Designing an antibody against a dihydrodipicolinate synthase family protein

A protein surface that mixes acidic and basic side chains poses a chemical problem: its polar groups are already well served by water, and a binder must replace whatever hydration it strips away. Our site, a patch of helices and loops on a dihydrodipicolinate synthase family protein from Bacillota, is such a surface. Nothing here is measured; every structure and every effect on binding is a prediction.

The target sequence, possibly a single domain, is: MSKNKTFKTIFPAIAVPFNEDYTINEPEFRKYINWIASIDGIDGVVCNGHTGEITALSREERKRVVEIVNEEAGDKLTIVSGVNSESTEDAIEMARDAKEAGANGILLMPPHMWLRFE

The starting antibody Fv is: VH: EVQLQQSGPGLVKPSQTLSLTCAISGDSVSNTKAAWNWIRQSPSRGLEWLGRTRYRSEWTNDYAVSVKSRITINPDTSKNQFSLQLNSVTPEDTAVYYCARWSPLSTSPNKRYPYDVWGQGTMVTVSS VL: QAVVTQPASVSGSPGQSITISCTGTSSDVLIQQFVSWYQQHPGKAPKLIIYEVSKRPSGISYRFSGSKSGNTASLTISGLQAEDEANYYCSSGPRGLSFGGGTKVTVL

This is the structural model for those sequences.
């Protein structure tokens, strides 16, 4: 099946900047999110979308990433959060965290399905 | 209680600049959970979002493509208000202009109020 | 240009229930998460009556209710009263940048 032409926008996978002590660099992350949101043709983003990054972050940190994006640009961007779990129960909990933080959908990684919250 | 009070002239000549002001009471224009919008309404176009200004970690503005080349929205933190300037107006810009607060007030952050407070409206006629 | 559509008019008699639909018009329109409804009487500003599909702000009558199914949101006005005669607009999406064309409610 060809790619659907209705996806005329790009959902970049965004990276999270860290301080030297490995905490999230929130000021730089917010500046980066604002820059992304200013680009014509970008209507959404994927957070927690890098497999290495998602396995390096705690559950609270993955949720905080979504919270920051939602606080900064949730009024402009559709937010999709990556979920990387091999059990159904773990994936459900990660999806609940993402929804509570303001995500509009999840991306199951790997293998991979695009799912939208309702 | 939050209220929005509009002011500005109701008659503007073609090619001139339409200027309106919206004064905020009960909230701050720099409220990081809100956005401050201009919306107009005409019989031919219905309700039409024009643009907004908002503060999160910095001030950002977004404008509708249809007016992007002619519109400016400015916050004024000292007066707790925000303005609309629309340059080079034509009779097609005749409408009732509203300011409105978009407020994401929620105990669940993924839920939003779109426009919970509106100004009283300003009828602007563009005519010679 | 509108990403949601509404019927132009709906009418009902006092005491009846009426329903106004708001339907997404393209595959990119996601009506499902952030639907709001506005009531506008002649000469007045719009007033928020329903947010987040089905929630009422403080001071809005329980006679107003909202729901969704698939790509369609609905506003229901039960116990229709003369004061309900107005135009009703829906808006959707986290961006809040688009309104339906409006529905004129007439109370017979």
């Amino acid at each position: 099946m060809s790619k659907n032409k209705t996806f005329k926008t790009i959902f970049p996978a965004i990276a999270v900047p860290f301080n030297e002590d490995y905490t999230i660099n929130e000021p730089e992350f917010r500046k980066y999110i604002n820059w992304i949101a200013s680009i014509d043709g970008i209507d959404g983003v994927v957070c927690n979308g890098h497999t290495g990054e998602i396995t390096a972050l705690s559950r609270e940190e993955r949720k905080r990433v979504v919270e920051i994006v939602n606080e900064e640009a949730g009024d402009k961007l559709t937010i999709v959060s990556g979920v990387n779990s091999e059990s159904t129960e773990d994936a459900i909990e990660m999806a609940r965290d993402a929804k509570e933080a303001g995500a509009n959908g999840i991306l199951l990684m790997p293998p991979h399905m695009w799912l939208r919250f309702e | 209680e939050v209220q929005l009070q509009q002011s500005g002239p109701g008659l503007v000549k073609p090619s001139q600049t339409l200027s309106l002001t919206c004064a905020i009471s009960g909230d701050s224009v720099s409220n990081t959970k809100a956005a401050w919008n201009w919306i107009r309404q005409s019989p031919s176009r219905g309700l039409e979002w024009l643009g907004r200004t908002r503060y999160r970690s910095e001030w950002t503005n977004d404008y509708a493509v249809s007016v992007k080349s002619r519109i400016t929205i400015n916050p004024d933190t000292s007066k707790n208000q925000f303005s609309l300037q629309l340059n080079s107006v034509t009779p097609e810009d005749t409408a009732v202009y509203y300011c409105a607060r978009w407020s994401p007030l929620s105990t669940s952050p993924n839920k939003r109020y779109p426009y919970d407070v509106w100004g009283q409206g300003t009828m602007v006629t563009v005519s010679s | 240009q509108a990403v949601v559509t509404q019927p132009a008019s709906v009418s009902g008699s006092p005491g009846q229930s009426i329903t106004i639909s708001c339907t997404g018009t393209s595959s990119d329109v996601l009506i499902q998460q952030f639907v709001s409804w506005y009531q506008q009487h002649p000469g007045k500003a719009p007033k928020l009556i329903i947010y987040e599909v089905s929630k009422r702000p403080s001071g809005i009558s329980y006679r107003f209710s909202g729901s969704k199914s698939g790509n369609t949101a609905s506003l229901t006005i039960s116990g229709l009263q003369a004061e309900d005669e107005a135009n009703y607009y829906c808006s959707s999406g986290p961006r809040g940048l688009s309104f339906g064309g409006g529905t004129k409610v007439t109370v017979l």

The prefixes H: and L: mark the antibody's heavy and light chains, and unprefixed residues belong to the target. Numbering runs sequentially along each chain. Each trial is built on, and compared with, the best design so far, which we call the incumbent.

Trial 1. We begin with H:arginine 54 to aspartate and L:serine 27 to tryptophan. H:Arg54, in CDR-H2, forms a salt bridge with Asp75 and a hydrogen bond to the Glu72 backbone; L:Ser27, in CDR-L1, has no lasting target contact. The predicted consequence is that binding worsens sharply, and the starting design stays. The variant cannot be placed reliably, so its contacts are unknown. A carboxylate facing Asp75 plausibly turns attraction into repulsion, though the tryptophan may contribute.

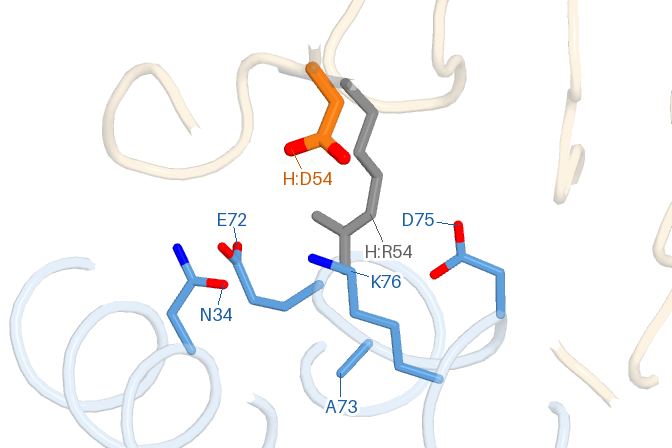
H:Arg54 to aspartate near Glu72, Asp75 and Lys76, with the old side chain gray, the new one orange and target residues blue. Only one of the repeated predictions is pictured each time, with dashes for its possible hydrogen bonds; the discussion ignores those that don't recur across predictions.

Trial 2. The edits are H:threonine 60 to isoleucine and H:arginine 112 to glycine. H:Thr60, in CDR-H2, only grazes Asn34, while H:Arg112, in CDR-H3, hydrogen-bonds to Asn70. With these edits, the modelled binder appears to bind far less tightly, and both are dropped. No dependable arrangement emerges. Glycine removes the hydrogen-bonding side chain and may loosen the loop, while isoleucine gives up a hydroxyl; either could matter.

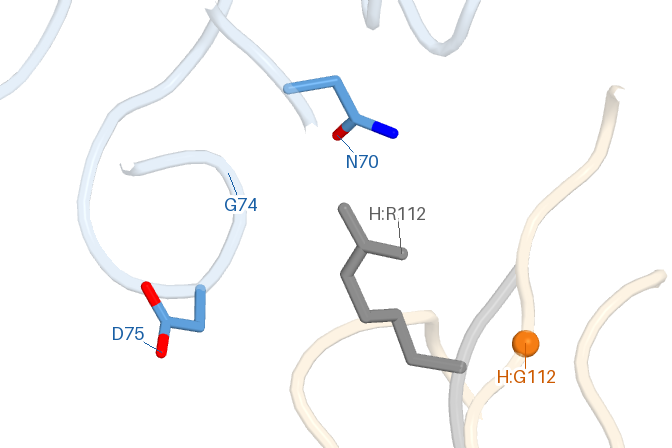
H:Arg112 to glycine, with Asn70, Gly74 and Asp75.

Trial 3. Next come H:arginine 54 to histidine, at the salt bridge with Asp75, and L:leucine 30 to tyrosine, where CDR-L1 rests against Arg116. It seems from the prediction that this pair, placed in the incumbent, is strongly unfavorable to binding, so it is discarded. The binding geometry is unresolved. Histidine is shorter than arginine and mostly neutral, and probably cannot maintain the bridge, although the bulkier tyrosine is also suspect.

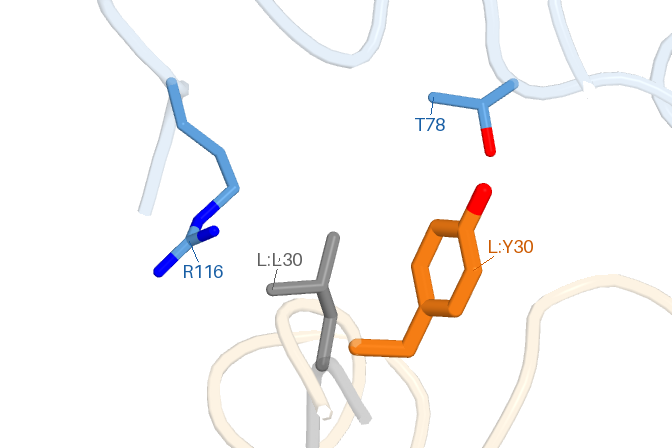
L:Leu30 to tyrosine, overlaid on the earlier design's pose, with Thr78 and Arg116.

Trial 4. We take H:arginine 56 to asparagine with H:proline 109 to histidine. H:Arg56 bridges to Asp75, lies along Glu72 and hydrogen-bonds to the Glu71 backbone. H:Pro109, in CDR-H3, sits against Glu100 and Ala101, its backbone bonded to Asn70. This pair seems to hurt predicted binding badly, and the incumbent stands. With no trustworthy complex to inspect, we can only infer that losing a positive charge, a rigid ring, or both is costly.

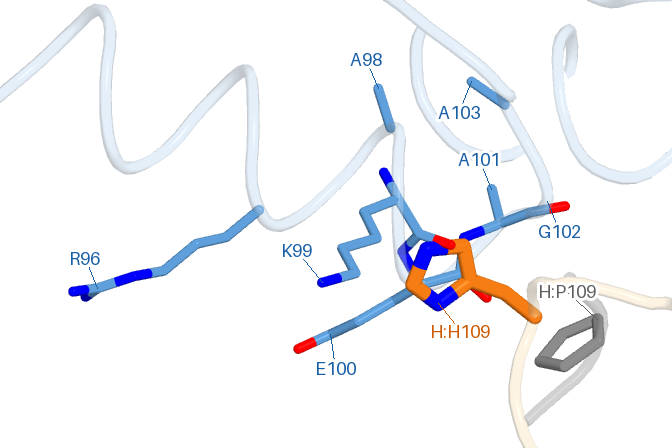
H:Pro109 to histidine, overlaid on the earlier design's pose, near Lys99, Glu100, Ala101 and Gly102.

Trial 5. Here the edits are L:serine 27 to valine, at a position without steady contact, and L:arginine 95 to glutamate. L:Arg95, in CDR-L3, pairs with Asp43 and leans on Lys76. Computed binding worsens greatly, and neither edit is kept. The model finds no convincing placement. Repulsion between glutamate and Asp43 is a likely cause, but the valine is not tested separately.

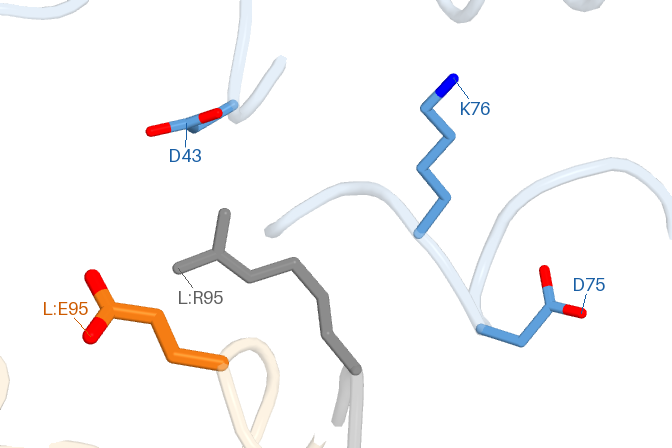
L:Arg95 to glutamate, overlaid on the earlier design's pose, with Asp43, Asp75 and Lys76.

Trial 6. Consider H:proline 109 to glycine and L:leucine 30 to lysine. The proline contacts Asn70, Glu100 and Ala101, and the leucine contacts Arg116. With these edits, the binder is predicted to hold the target much less tightly, leaving the incumbent unchanged. Its position on the target is uncertain. Glycine, like histidine before it, lacks proline's backbone restraint, and lysine may bring positive charge too near Arg116.

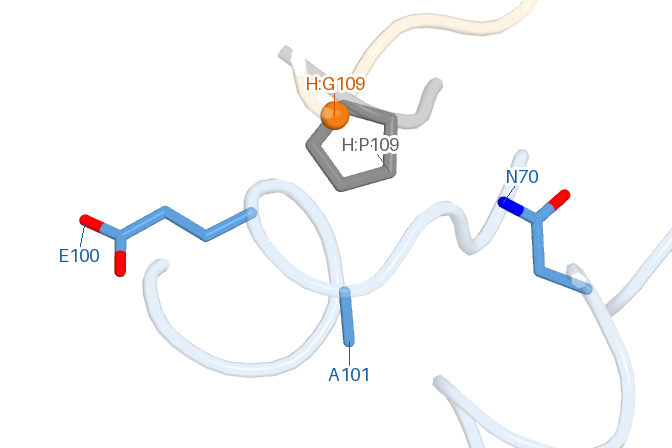
H:Pro109 to glycine, with Asn70, Glu100 and Ala101.

Trial 7. Both edits lie in CDR-H2: H:arginine 52 to tyrosine and H:serine 57 to isoleucine. H:Arg52 hydrogen-bonds to the Asp75 backbone. H:Ser57 touches Arg30 and bonds to Glu72 through both backbone and hydroxyl. In the model, this pair seems highly unfavorable to binding and is set aside. No reliable contacts can be read. Isoleucine has no hydroxyl and may crowd the site, while tyrosine removes a positive charge near acidic residues.

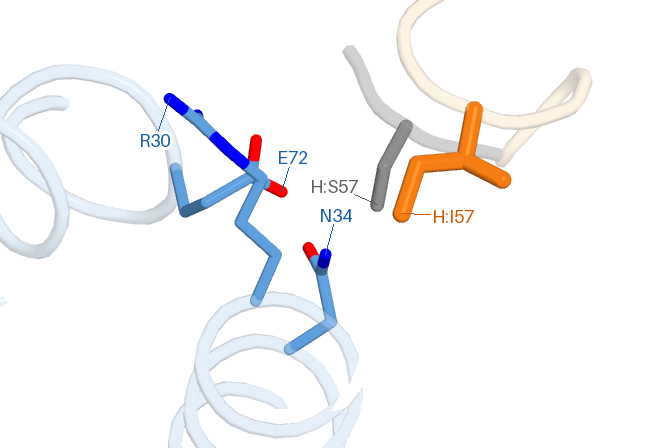
H:Ser57 to isoleucine, with Arg30, Asn34 and Glu72.

Trial 8. Now take H:glutamate 58 to methionine and L:glutamine 33 to leucine. H:Glu58, in CDR-H2, rests on Asn34; L:Gln33, in CDR-L1, just brushes Asn104, Arg116 and Glu118. The pair seems to help predicted binding, and the variant becomes the incumbent. H:Met58 covers Lys31 as well as Asn34, L:Leu33 settles against Arg116 and Glu118, and H:Pro109 gains contact with Gly102. Long charged side chains have hydrocarbon stems, which nonpolar partners may cover at little cost in lost hydration. The credit cannot be divided between the edits.

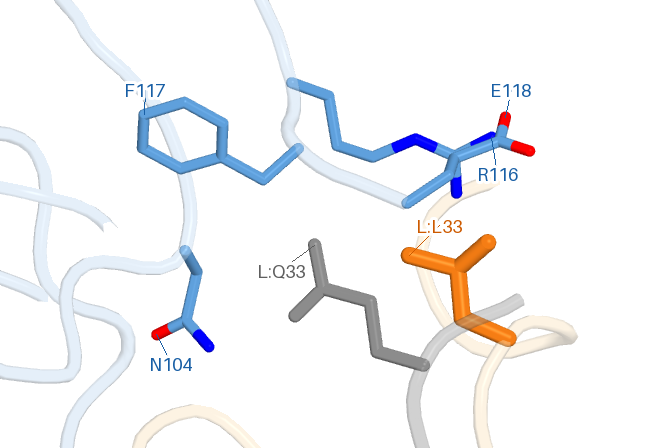
L:Gln33 to leucine, with Asn104, Arg116, Phe117 and Glu118.

Trial 9. The edits are H:serine 57 to aspartate, at the contact with Arg30 and Glu72, and H:arginine 112 to leucine. In this incumbent, H:Arg112 hydrogen-bonds to Asn104 and the Leu77 backbone. The computed consequence is much weaker binding, so both are rejected. No credible complex results. Aspartate would put negative charge beside Glu72, and leucine, like glycine earlier, offers no side-chain hydrogen bonds.

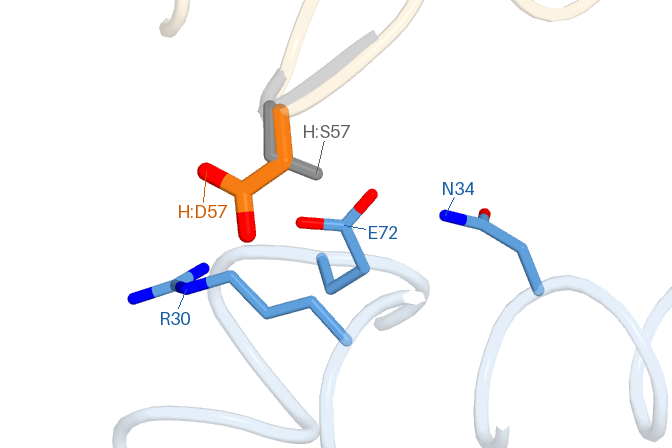
H:Ser57 to aspartate, overlaid on the earlier design's pose, with Arg30, Asn34 and Glu72.

Trial 10. In CDR-L3 we try L:proline 94 to serine and L:arginine 95 to lysine. The proline skims Asp75 and Thr78; the arginine bridges to Asp43, lies against it and Lys76, and bonds to the Lys76 backbone. With these edits, the modelled binder appears to bind about as tightly, and the incumbent is retained. L:Ser94 makes no steady contact, and L:Lys95 keeps only the Asp43 salt bridge. Set beside trial 5, this suggests that positive charge matters more here than arginine's extra contacts.

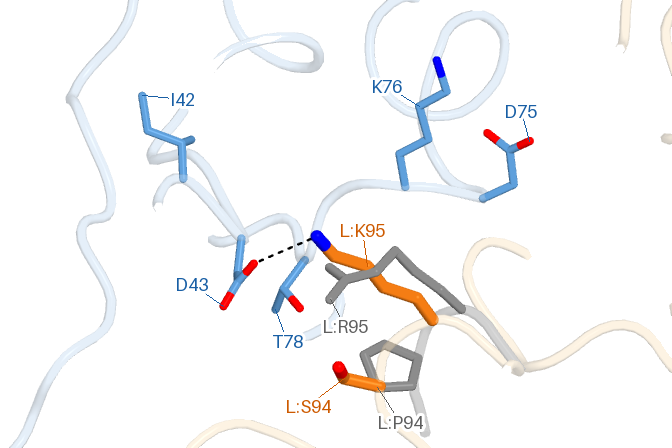
L:Arg95 to lysine and L:Pro94 to serine, with Asp43, Asp75, Lys76 and Thr78.

Trial 11. We pair H:serine 57 to threonine with H:asparagine 110 to threonine. The serine engages Arg30 and Glu72; H:Asn110, in CDR-H3, touches Gly102 and bonds through its backbone to Asn104. The prediction suggests that this pair is very unfavorable to binding, and it goes no further. H:Thr57 keeps a hydrogen bond to Glu72 but loses the backbone bond and the Arg30 contact. H:Thr110 still touches Gly102 but lets go of Asn104, while H:Tyr113 gains contact with Asp75. Threonine branches close to the main chain and may disturb backbone bonding at either position.

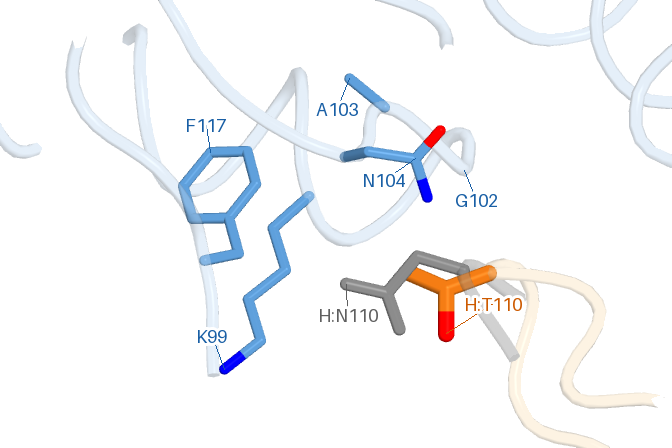
H:Asn110 to threonine, with Lys99, Gly102, Ala103 and Asn104.

Trial 12. Both edits fall in CDR-H3: H:tryptophan 102 to glutamate and H:proline 114 to glutamine. The tryptophan lies against Asp75, and the proline has no steady target contact. These edits seem to help computed binding, and both are carried forward. The antibody shifts on the target: H:Arg52 gains a salt bridge to Asp75 and H:Tyr113 rests against that residue, while the L:Arg95 bridge to Asp43 and the H:Pro109 contact with Gly102 disappear. H:Glu102 sits near the like-charged Asp75, and H:Gln114 makes no steady contact. The edited residues' contacts do not explain the gain; a change in loop shape might.

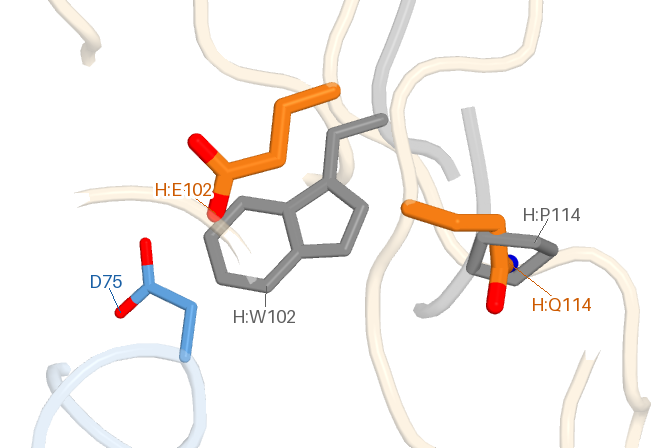
H:Trp102 to glutamate and H:Pro114 to glutamine, with Asp75.

Trial 13. H:arginine 54 to histidine is now combined with L:leucine 30 to isoleucine. The arginine still holds Asp75 and the Glu72 backbone, while the leucine only grazes Thr78 and Val80. Predicted binding worsens steeply, and the incumbent remains. The antibody moves, and H:His54 bonds to Lys76 instead. L:Ile30 meets Trp114 and Arg116, bonding to the latter through its backbone, and L:Arg95 reaches the Ala37 backbone, but H:Ser57 loses its backbone bond to Glu72. The new contacts probably cannot repay the weakened grip on Glu72 and Asp75, in keeping with the earlier replacements of H:Arg54.

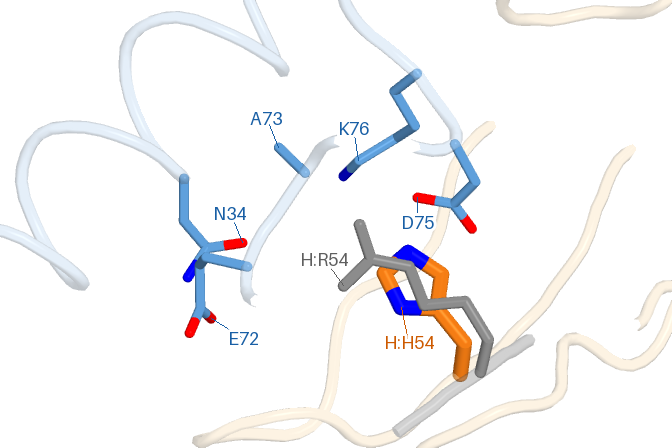
H:Arg54 to histidine, with Glu72, Asp75 and Lys76.

Trial 14. The edits are H:glutamate 102 to tryptophan and L:isoleucine 31 to leucine. The glutamate is close to Asp75, and the isoleucine, in CDR-L1, touches Thr78. With these edits, the binder is predicted to bind more tightly, and both are kept. H:Trp102 hydrogen-bonds to the Asp75 backbone, and L:Leu31 nestles against Phe7 and Phe11. H:Arg54 and H:Thr60 engage Lys76 and H:Tyr113 reaches Gly74, though H:Arg52 loses its salt bridge. Relief of repulsion and new hydrophobic contact are both plausible causes. Since trial 12 improves with the opposite edit at H:102, tryptophan alone cannot be credited.

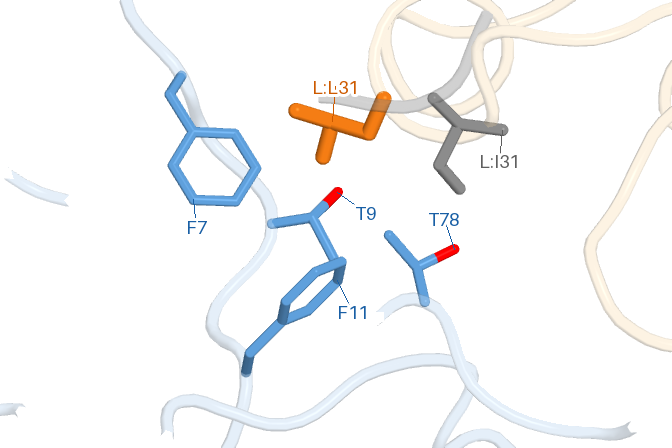
L:Ile31 to leucine, with Phe7, Thr9, Phe11 and Thr78.

This last incumbent is the best design overall, with a confidently modelled interface and predicted binding far better than at the start. It carries H:Met58, H:Gln114, L:Leu31 and L:Leu33, with H:Trp102 restored.

Its sequence is: VH: EVQLQQSGPGLVKPSQTLSLTCAISGDSVSNTKAAWNWIRQSPSRGLEWLGRTRYRSMWTNDYAVSVKSRITINPDTSKNQFSLQLNSVTPEDTAVYYCARWSPLSTSPNKRYQYDVWGQGTMVTVSS VL: QAVVTQPASVSGSPGQSITISCTGTSSDVLLQLFVSWYQQHPGKAPKLIIYEVSKRPSGISYRFSGSKSGNTASLTISGLQAEDEANYYCSSGPRGLSFGGGTKVTVL

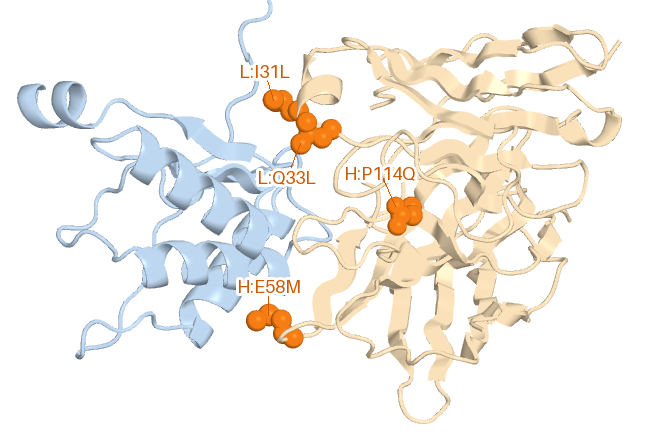
The whole final complex, with the target pale blue, the binder pale orange and side chains that differ from the start as orange spheres.

What does this target want? Every trial pairs its edits, so preferences at single positions are inferences. The predictions favor arginines at H:54 and H:56 to meet Asp75, a small serine at H:57 to bond with Glu72, and arginine or lysine at L:95 facing Asp43. H:Thr60 and H:Asp62 supply polar partners for Lys76. In CDR-H3, they favor keeping H:Pro109 and H:Asn110, whose backbones bond to Asn70 and Asn104, with H:Trp102 and H:Tyr113 beside Asp75.

Around this polar core, the predictions favor nonpolar side chains: H:Met58 over Lys31 and Asn34, L:Leu31 against Phe7 and Phe11, and perhaps L:Leu33, though its contacts do not persist in the final model. They argue against acidic residues at H:54, H:57 and L:95, branched residues at H:57, loss of H:Arg112, and any edit that trades away the hold on Glu72 and Asp75 for contacts elsewhere.